Student: Our target is the chaperone NapD from Roseobacteraceae: MTDKTHISSLLVTAKPELIPNVVSDISNMPIAEAAHSDAVGKIIVTLETPDESAIVQALTDIQLLDGVVSAGLVYHHAEALADAAEI

The starting binder is an antibody Fv, numbered sequentially along each chain: VH: QVQLVQSGAEVKKPGASVKVSCKASGYTSTYAVISWVRQAPGQGIEWMGWISIPNDETNYAQKVQGRVTMTTDRSTSTAYMDLRSLRSDDTAVYYCARKVYKIGPSGLFIGKNAVWGQGTTVTVSS VL: DVVMTQSPLSLPVTLGQPASISCRSSQSALDSNGNNRLNWFQQRPGQSPRRLIYKASNRASGVPDRFSGSGSGTDFTLKISRVEAEDVGFYYCMQRHGSSFTFGGGTKVEIK

Predicted structure:
Amino acid sequence: MTDKTHISSLLVTAKPELIPNVVSDISNMPIAEAAHSDAVGKIIVTLETPDESAIVQALTDIQLLDGVVSAGLVYHHAEALADAAEI
Amino acid sequence: QVQLVQSGAEVKKPGASVKVSCKASGYTSTYAVISWVRQAPGQGIEWMGWISIPNDETNYAQKVQGRVTMTTDRSTSTAYMDLRSLRSDDTAVYYCARKVYKIGPSGLFIGKNAVWGQGTTVTVSS
Amino acid sequence: DVVMTQSPLSLPVTLGQPASISCRSSQSALDSNGNNRLNWFQQRPGQSPRRLIYKASNRASGVPDRFSGSGSGTDFTLKISRVEAEDVGFYYCMQRHGSSFTFGGGTKVEIK
């Protein structure tokens, strides 16, 4: 574990009838996890990537999945982590 | 409830290094931040830095920048603080504190309270 | 450098009476979202610190409602409405500045 792992969150909107397919496709990506989904089609995806460029690639790959309407990055990493550091 | 157990007291000479451990027991979350503070005898609390899990992002206080390294070992649920080139004014009780977070659509969901370790006394004397 | 000044350094109080502790910062604690990133901590004798107040005025989980915080910018106050024996100890303010933190020098609360 010599390299930093970047953690990001995506808000993925999927066609409601394809939510299970989209969740399954995301689950097959080694750097991604579908942490939450609802019946409306909102899926929260956690990415664990070796660098920031891998985030862009993962976002692009998810946007191209069948059934995905939109996907976007929702967090800024350093400031957000400092919120958790406030002991 | 998670408990943090720190390593035992250390006595060191100036110029040496010390590595304090902070082991989490019980159920542990994938996502957490470990903060380190110290308190010199009869003094207030001084923030030293923090390290995030799982991405190992660190932020160190300027006064110890260059002398401190914070690491984690996720297989043992243990955080470490390594302070090098020790001086007599590094004598203190060193505390770790852990706060969990979760990743959500609007940002991080931050755990309510930190859990603190019991403290580790480090004495630096010739 | 952020400098945090607490007053008083020592605060003898009578059980059941109010107590008030001041904290002044050399730099505003307001972040870009308009939140005052100022915390209050309690350290009872022989114990690890615990947080009482975050974002200047919000009580942390499990903190009794006799503790309250107020203030904005550079000047902040912690109040204990009715001091109890268990409130003896040291109290520290802590400011977040970006990804970094600075503690105040502390205030000793003791029963007279």
């Amino acid at each position: 574990m010599t390299d930093k792992t970047h953690i990001s969150s995506l808000l993925v909107t999927a066609k409601p009838e394809l939510i299970p397919n989209v969740v399954s496709d995301i689950s097959n990506m080694p750097i991604a996890e579908a942490a939450h989904s609802d019946a409306v089609g909102k899926i929260i995806v956690t990415l664990e990537t070796p660098d920031e460029s891998a985030i862009v690639q993962a976002l692009t790959d998810i946007q191209l999945l069948d059934g995905v309407v939109s996907a976007g990055l929702v967090y800024h990493h350093a400031e957000a982590l400092a919120d958790a550091a406030e002991i | 409830q998670v408990q943090l157990v720190q390593s035992g007291a250390e006595v060191k000479k100036p110029g040496a290094s010390v590595k304090v451990s902070c082991k989490a027991s019980g159920y542990t979350s994938t996502y957490a931040v470990i903060s380190w503070v110290r308190q010199a005898p009869g003094q207030g609390i001084e923030w030293m830095g923090w390290i995030s899990i799982p991405n190992d992002e660190t932020n160190y206080a300027q006064k110890v920048q260059g002398r401190v390294t914070m690491t984690t070992d996720r297989s043992t649920s243990t955080a470490y603080m390594d302070l090098r080139s020790l001086r007599s004014d590094d004598t203190a009780v060193y505390y770790c504190a852990r706060k969990v977070y979760k990743i959500g659509p609007s940002g991080l969901f931050i755990g309510k309270n930190a859990v603190w370790g019991q403290g580790t006394t480090v004495t630096v004397s010739s | 450098d952020v400098v945090m000044t607490q007053s008083p350094l020592s605060l003898p109080v009578t059980l059941g009476q109010p107590a008030s502790i001041s904290c002044r910062s050399s730099q505003s604690a307001l972040d870009s979202n308009g939140n005052n990133r100022l915390n209050w901590f309690q350290q009872r004798p022989g114990q690890s610190p615990r947080r009482l107040i975050y974002k200047a005025s919000n009580r942390a989980s499990g903190v009794p409602d006799r503790f309250s915080g107020s203030g904005s910018g550079t000047d902040f106050t912690l109040k204990i409405s009715r001091v109890e024996a268990e409130d003896v100890g040291f109290y520290y303010c802590m400011q977040r500045h970006g990804s970094s933190f600075t503690f105040g020098g502390g205030t000793k609360v003791e029963i007279k």

How does it sit?

Tutor: It mainly holds the target's C-terminal tail. Heavy-chain V33, W50 and Y101 surround target L81 to A85, while target I87 nestles between the antibody chains. Light-chain R37 and R96 form salt bridges with target D83 and E86. All structures and binding effects here are computed, not measured.

Student: What happens with heavy-chain G107Q and light-chain N39Y?

Tutor: Predicted binding is essentially unchanged. Heavy-chain G107 only grazes target Y75, and light-chain N39 hydrogen-bonds to target E86. The variant's pose is uncertain, so the fate of that bond is unknown.

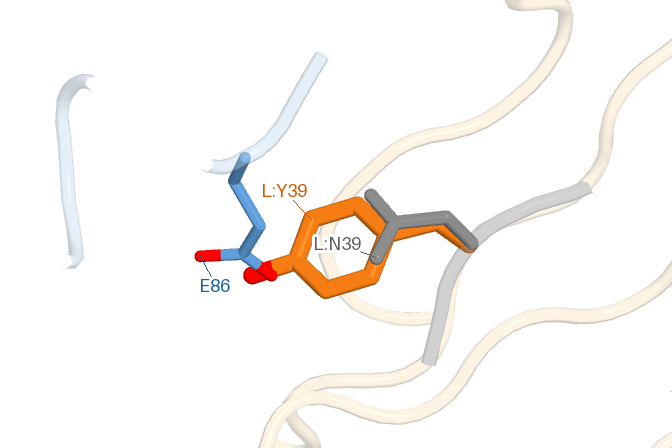
Light-chain N39Y near target E86, overlaid on the earlier pose, with the old side chain gray, the new one orange and target residues blue. Each close-up shows one of several predicted models, with close polar atoms joined by dashes; the text counts only contacts that most of the models share.

Student: And heavy-chain N55W with K99H?

Tutor: The modelled interaction gets weaker. Originally, N55 lies against target T5 and I7, and K99 hydrogen-bonds to target E86's backbone. Histidine is shorter than lysine and mostly neutral, so it might miss that bond, but no reliable pose shows this.

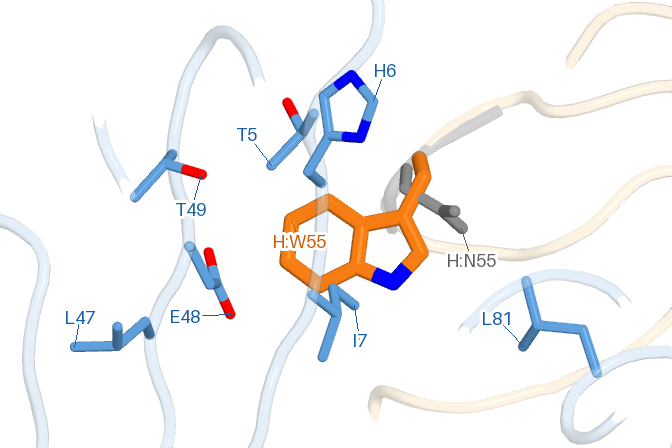
Heavy-chain N55W overlaid on the earlier pose, near target T5, I7 and L81.

Student: How about heavy-chain S52D and I103G?

Tutor: Predicted affinity stays about level. S52 rests against target L81, while I103 only brushes target I7, S9 and T46. The variant cannot be placed confidently, leaving the tolerance unexplained.

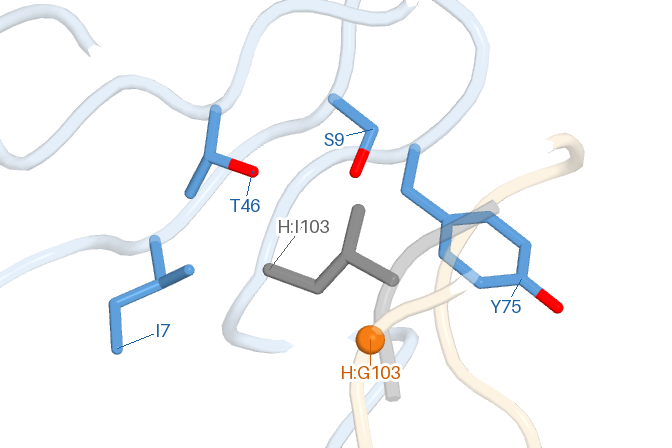
Heavy-chain I103G near target I7, S9, T46 and Y75.

Student: What do light-chain N39Q, R96P and S99P do?

Tutor: They reduce predicted binding. S99 has little contact, but N39 bonds to target E86, and R96 pairs with both target D83 and E86. Proline offers neither charge nor a hydrogen-bond donor, a plausible cost, although the pose is unreliable and the changes come together.

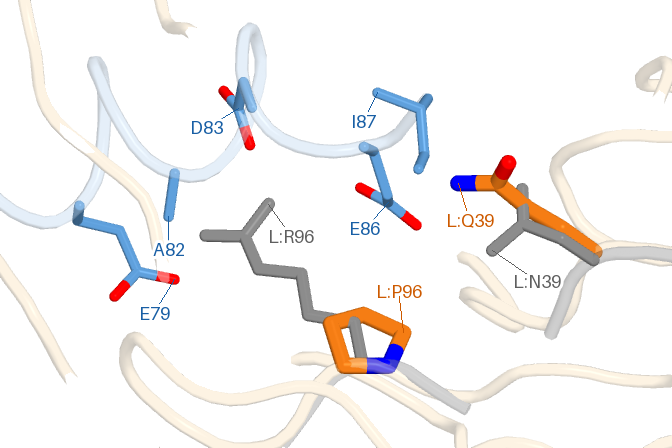
Light-chain R96P and N39Q overlaid on the earlier pose, near target D83 and E86.

Student: Suppose we make heavy-chain T30Y and Y31N, plus light-chain F101Y?

Tutor: That underperforms in silico. Heavy-chain T30 has no lasting contact and Y31 skims target T46 and E48, whereas light-chain F101 sits against target A85 and E86. An added hydroxyl might fit poorly there, but without a trustworthy pose the cause stays open.

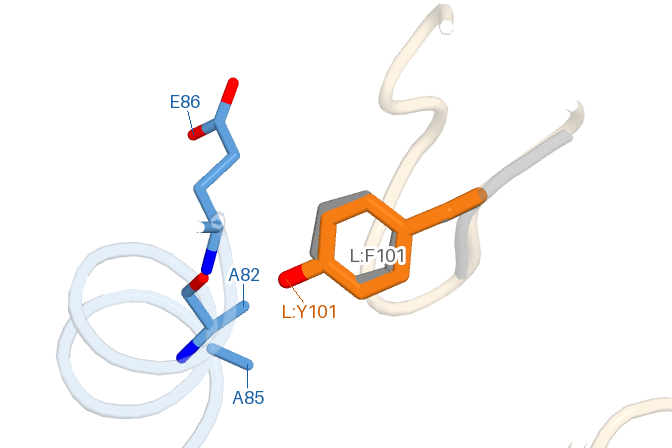
Light-chain F101Y overlaid on the earlier pose, near target A82, A85 and E86.

Student: What about heavy-chain P54D and E57D, both in CDR-H2?

Tutor: Predicted binding holds steady. Position 54 gives up target I7 and only grazes H77, while the shorter acid at 57 scarcely reaches target L81. Those original contacts appear dispensable in this pose.

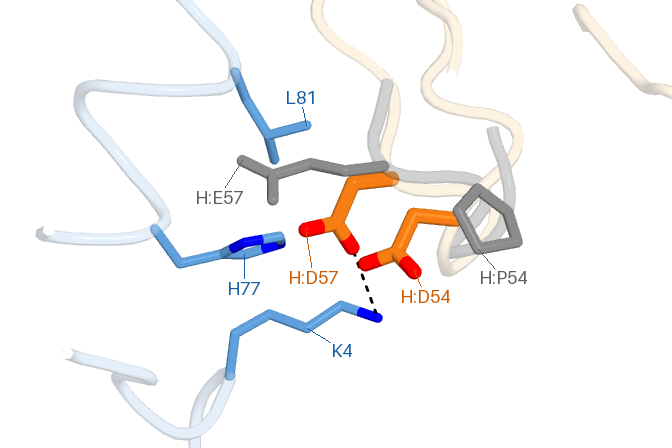
Heavy-chain E57D and P54D near target K4, H77 and L81, with the old binder overlaid on the new pose.

Student: And heavy-chain N55L with G104V?

Tutor: The modelled interaction is about as strong as before. Position 55 loses its backbone hydrogen bond to target T5 and just brushes L81. Position 104 loses a faint touch on target I44. Neither greasy side chain finds much to bury itself against.

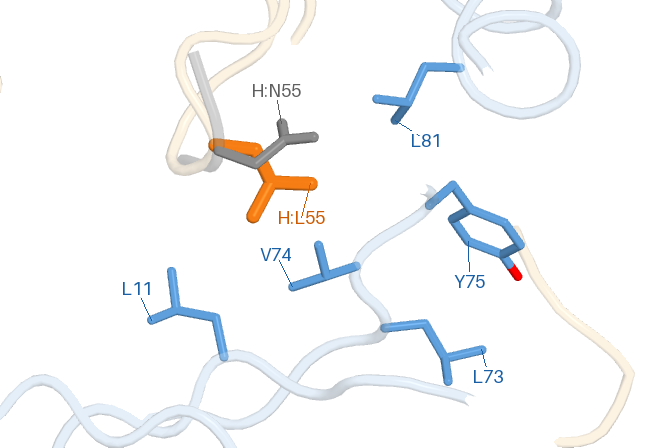
Heavy-chain N55L near target V74, Y75 and L81, with the old binder overlaid on the new pose.

Student: How do heavy-chain N55S and G107R fare with light-chain R37L?

Tutor: Predicted affinity hardly moves. Heavy-chain S55 still touches target T5, and R107 only skims target Y75. Light-chain L37 loses the salt bridges to target D83 and E86, and light-chain R96 loses its bridge to E86. Apparently not every charge pair is essential. The starting design remains the running best.

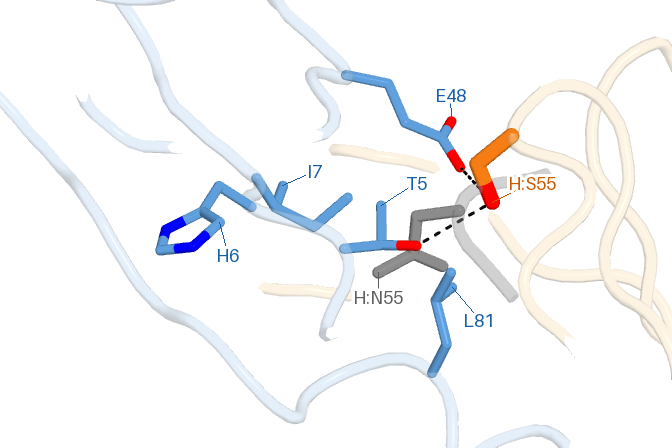
Heavy-chain N55S near target T5, I7 and E48.

Student: What comes of heavy-chain Y31F and L108R?

Tutor: Predicted affinity increases greatly, and the pose shifts. Where Y31 barely reached the target, F31 in CDR-H1 lies against target I31, E48, T49 and P50, a partly nonpolar patch suited to a ring. Position 108 leaves target A80 and L81.

Heavy-chain R98 and K99 gain salt bridges to target E48 and E79, respectively, though K99 loses its bond to E86's backbone. The new seating probably explains the gain, but neither change can be credited alone. Both carry forward in the new running best.

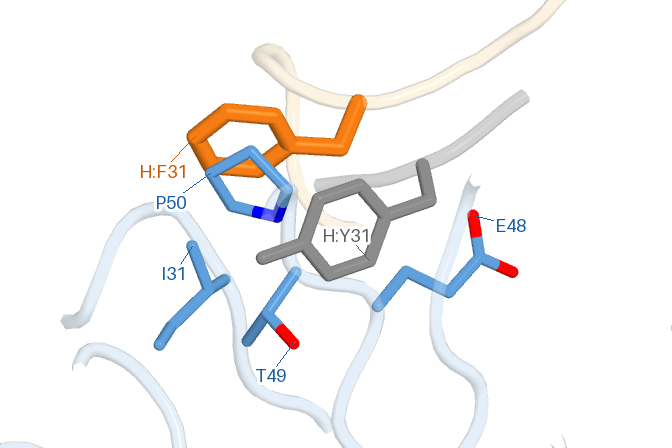
Heavy-chain Y31F near target I31, E48, T49 and P50, with the old binder overlaid on the new pose.

Student: What follows from heavy-chain P54L, S106D and F109L?

Tutor: Predicted binding is improved. P54 has no steady contact in the shifted pose, but the longer leucine reaches target T2 and P50. D106 stays peripheral, and L109 keeps phenylalanine's contact with target Y75.

Elsewhere, heavy-chain Y27 meets target A32, F31 gains a backbone hydrogen bond to target T5, and K99 regains target E86's backbone. Fuller packing may be the reason, and all three changes join the running best.

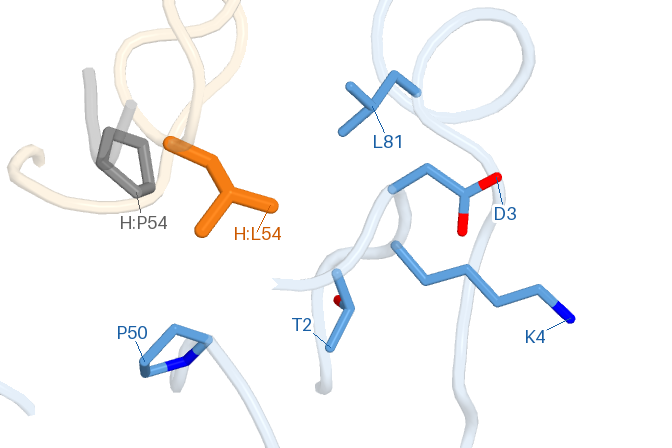
Heavy-chain P54L near target T2, K4 and P50.

Student: And heavy-chain T30I, F31Y and K99R?

Tutor: They leave predicted binding about unchanged, so none is kept. I30 merely grazes target P30 and I31. Y31 covers the same patch as phenylalanine, suggesting that either ring fits this pose. R99 preserves lysine's salt bridge to target E79 and its bonds to the D83 and E86 backbone, as another long, positive side chain might.

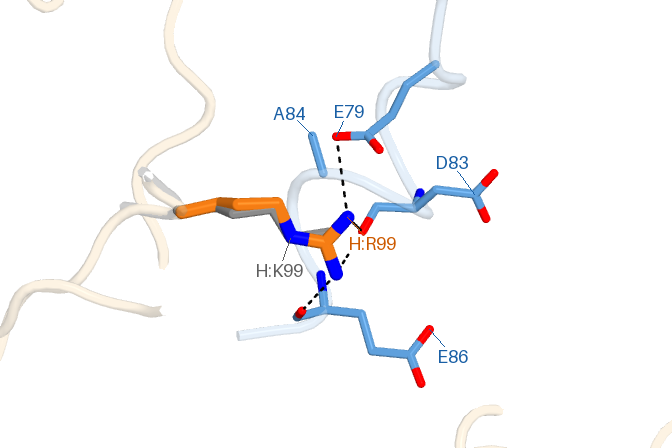
Heavy-chain K99R near target E79, D83, A84 and E86.

Student: What about heavy-chain Y27N and W50K with light-chain R96H?

Tutor: The modelled interaction weakens. Heavy-chain Y27 covers target I31 to E33 and hydrogen-bonds to T46, while asparagine barely reaches E33. Heavy-chain K50 gives up tryptophan's broad contact with target L81, A82 and A85. Light-chain H96 hydrogen-bonds to target E86 but loses arginine's salt bridges. Any of these losses could contribute.

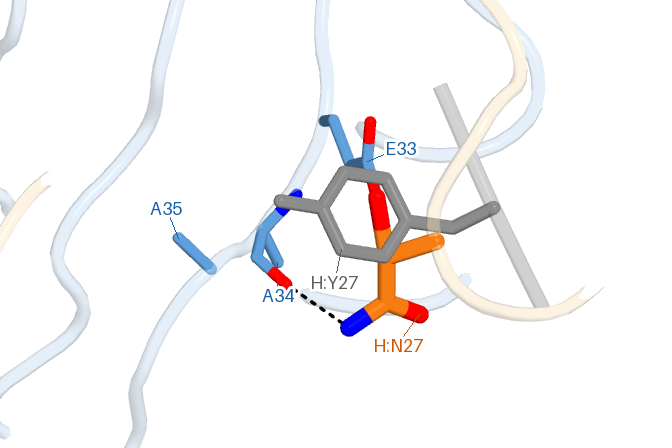
Heavy-chain Y27N near target E33, A34 and A35, with the old binder overlaid on the new pose.

Student: How does heavy-chain Y27I with G107S compare?

Tutor: It underperforms the running best in silico. I27 retains only target E33, having no hydroxyl for T46, and neighbouring heavy-chain T28 and F31 lose contacts too. S107 adds a hydrogen bond to target S9 and touches I44 and V74. I therefore suspect the missing tyrosine, though this trial does not isolate it.

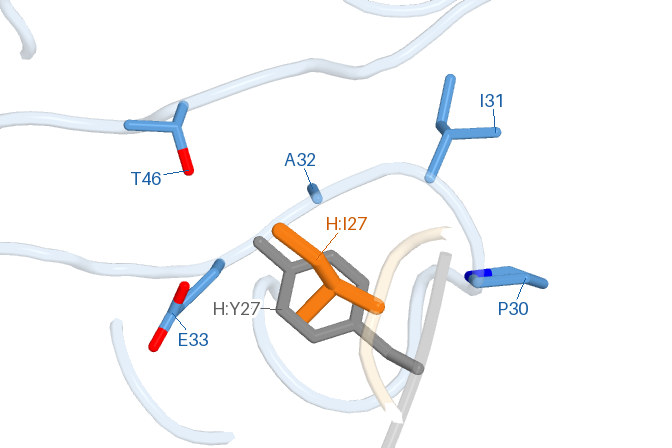
Heavy-chain Y27I near target I31, A32, E33 and T46.

Student: And heavy-chain F31R with P105F?

Tutor: Predicted affinity decreases sharply, and the pose moves. R31 trades the ring's packing for salt bridges to target E33 and E48. F105 loses proline's contact with target H36 and its backbone bond to K42. Heavy-chain Y27 and T28 also lose packing. The new charge pairs seem unable to replace that close fit.

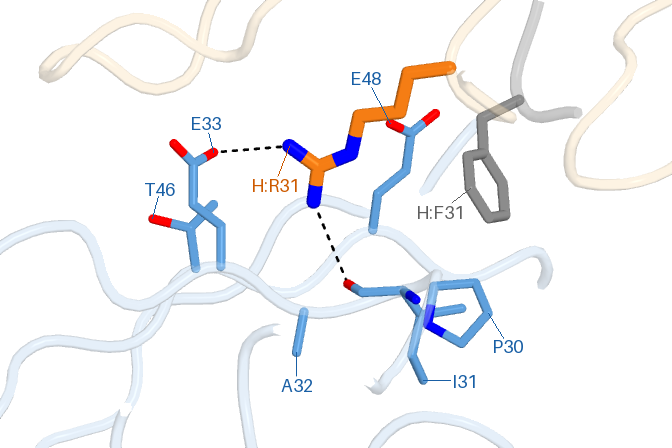
Heavy-chain F31R near target I31, E33 and E48, with the old binder overlaid on the new pose.

Student: What happens with heavy-chain L109I and light-chain F101K?

Tutor: Predicted binding is greatly reduced. Heavy-chain I109 keeps target Y75 and adds H77. Light-chain K101 hydrogen-bonds to target A85's backbone but loses the ring's packing against A85 and E86, and several CDR-H1 contacts disappear. A charge replacing a ring beside the tail is the likelier cause, though that is an inference.

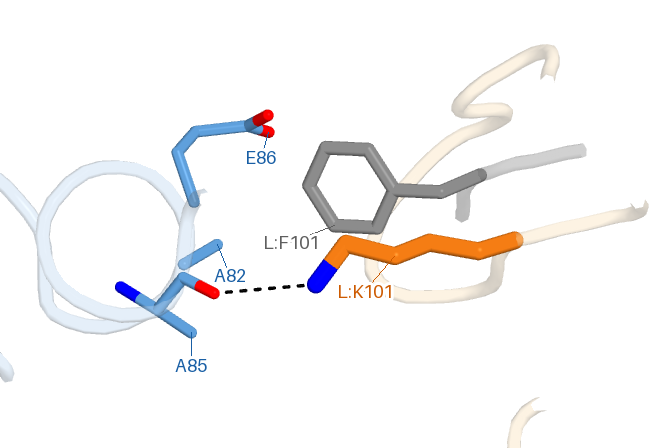
Light-chain F101K near target A82, A85 and E86.

Student: Which design is best overall?

Tutor: The one carrying heavy-chain Y31F, P54L, S106D, L108R and F109L. Its predicted binding is far stronger than the start's, and its interface is confidently modelled: VH: QVQLVQSGAEVKKPGASVKVSCKASGYTSTFAVISWVRQAPGQGIEWMGWISILNDETNYAQKVQGRVTMTTDRSTSTAYMDLRSLRSDDTAVYYCARKVYKIGPDGRLIGKNAVWGQGTTVTVSS VL: DVVMTQSPLSLPVTLGQPASISCRSSQSALDSNGNNRLNWFQQRPGQSPRRLIYKASNRASGVPDRFSGSGSGTDFTLKISRVEAEDVGFYYCMQRHGSSFTFGGGTKVEIK

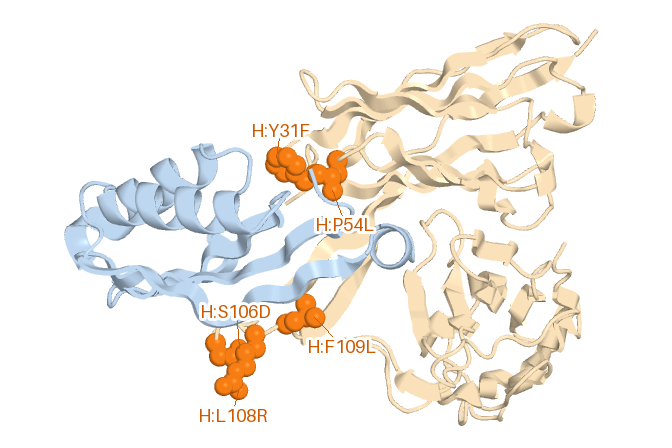
The final complex, with the target pale blue, the binder pale orange and side chains that differ from the start as orange spheres.

Student: So what does this target want from a binder?

Tutor: The predictions favor holding its tail and its neighbouring folded surface together. Around the tail, they favor aromatic rings at heavy-chain W50 and light-chain F101, with framework heavy-chain W116 and light-chain F41 enclosing target I87. Long, positive side chains suit its acids: light-chain R96 for target D83 and E86, heavy-chain R98 for target E48, and lysine or arginine at heavy-chain 99 for target E79.

On the folded surface, they favor heavy-chain Y27 along target I31 to E33, phenylalanine or tyrosine at heavy-chain 31, and leucine at heavy-chain 54 beside target P50. Heavy-chain P105 helps seat CDR-H3 against target H36 and K42.

The changes were tested in groups, so individual preferences are tentative. Still, the predictions argue against removing heavy-chain Y27 or light-chain R96, and against swapping well-packed rings for charges, even on this acidic target.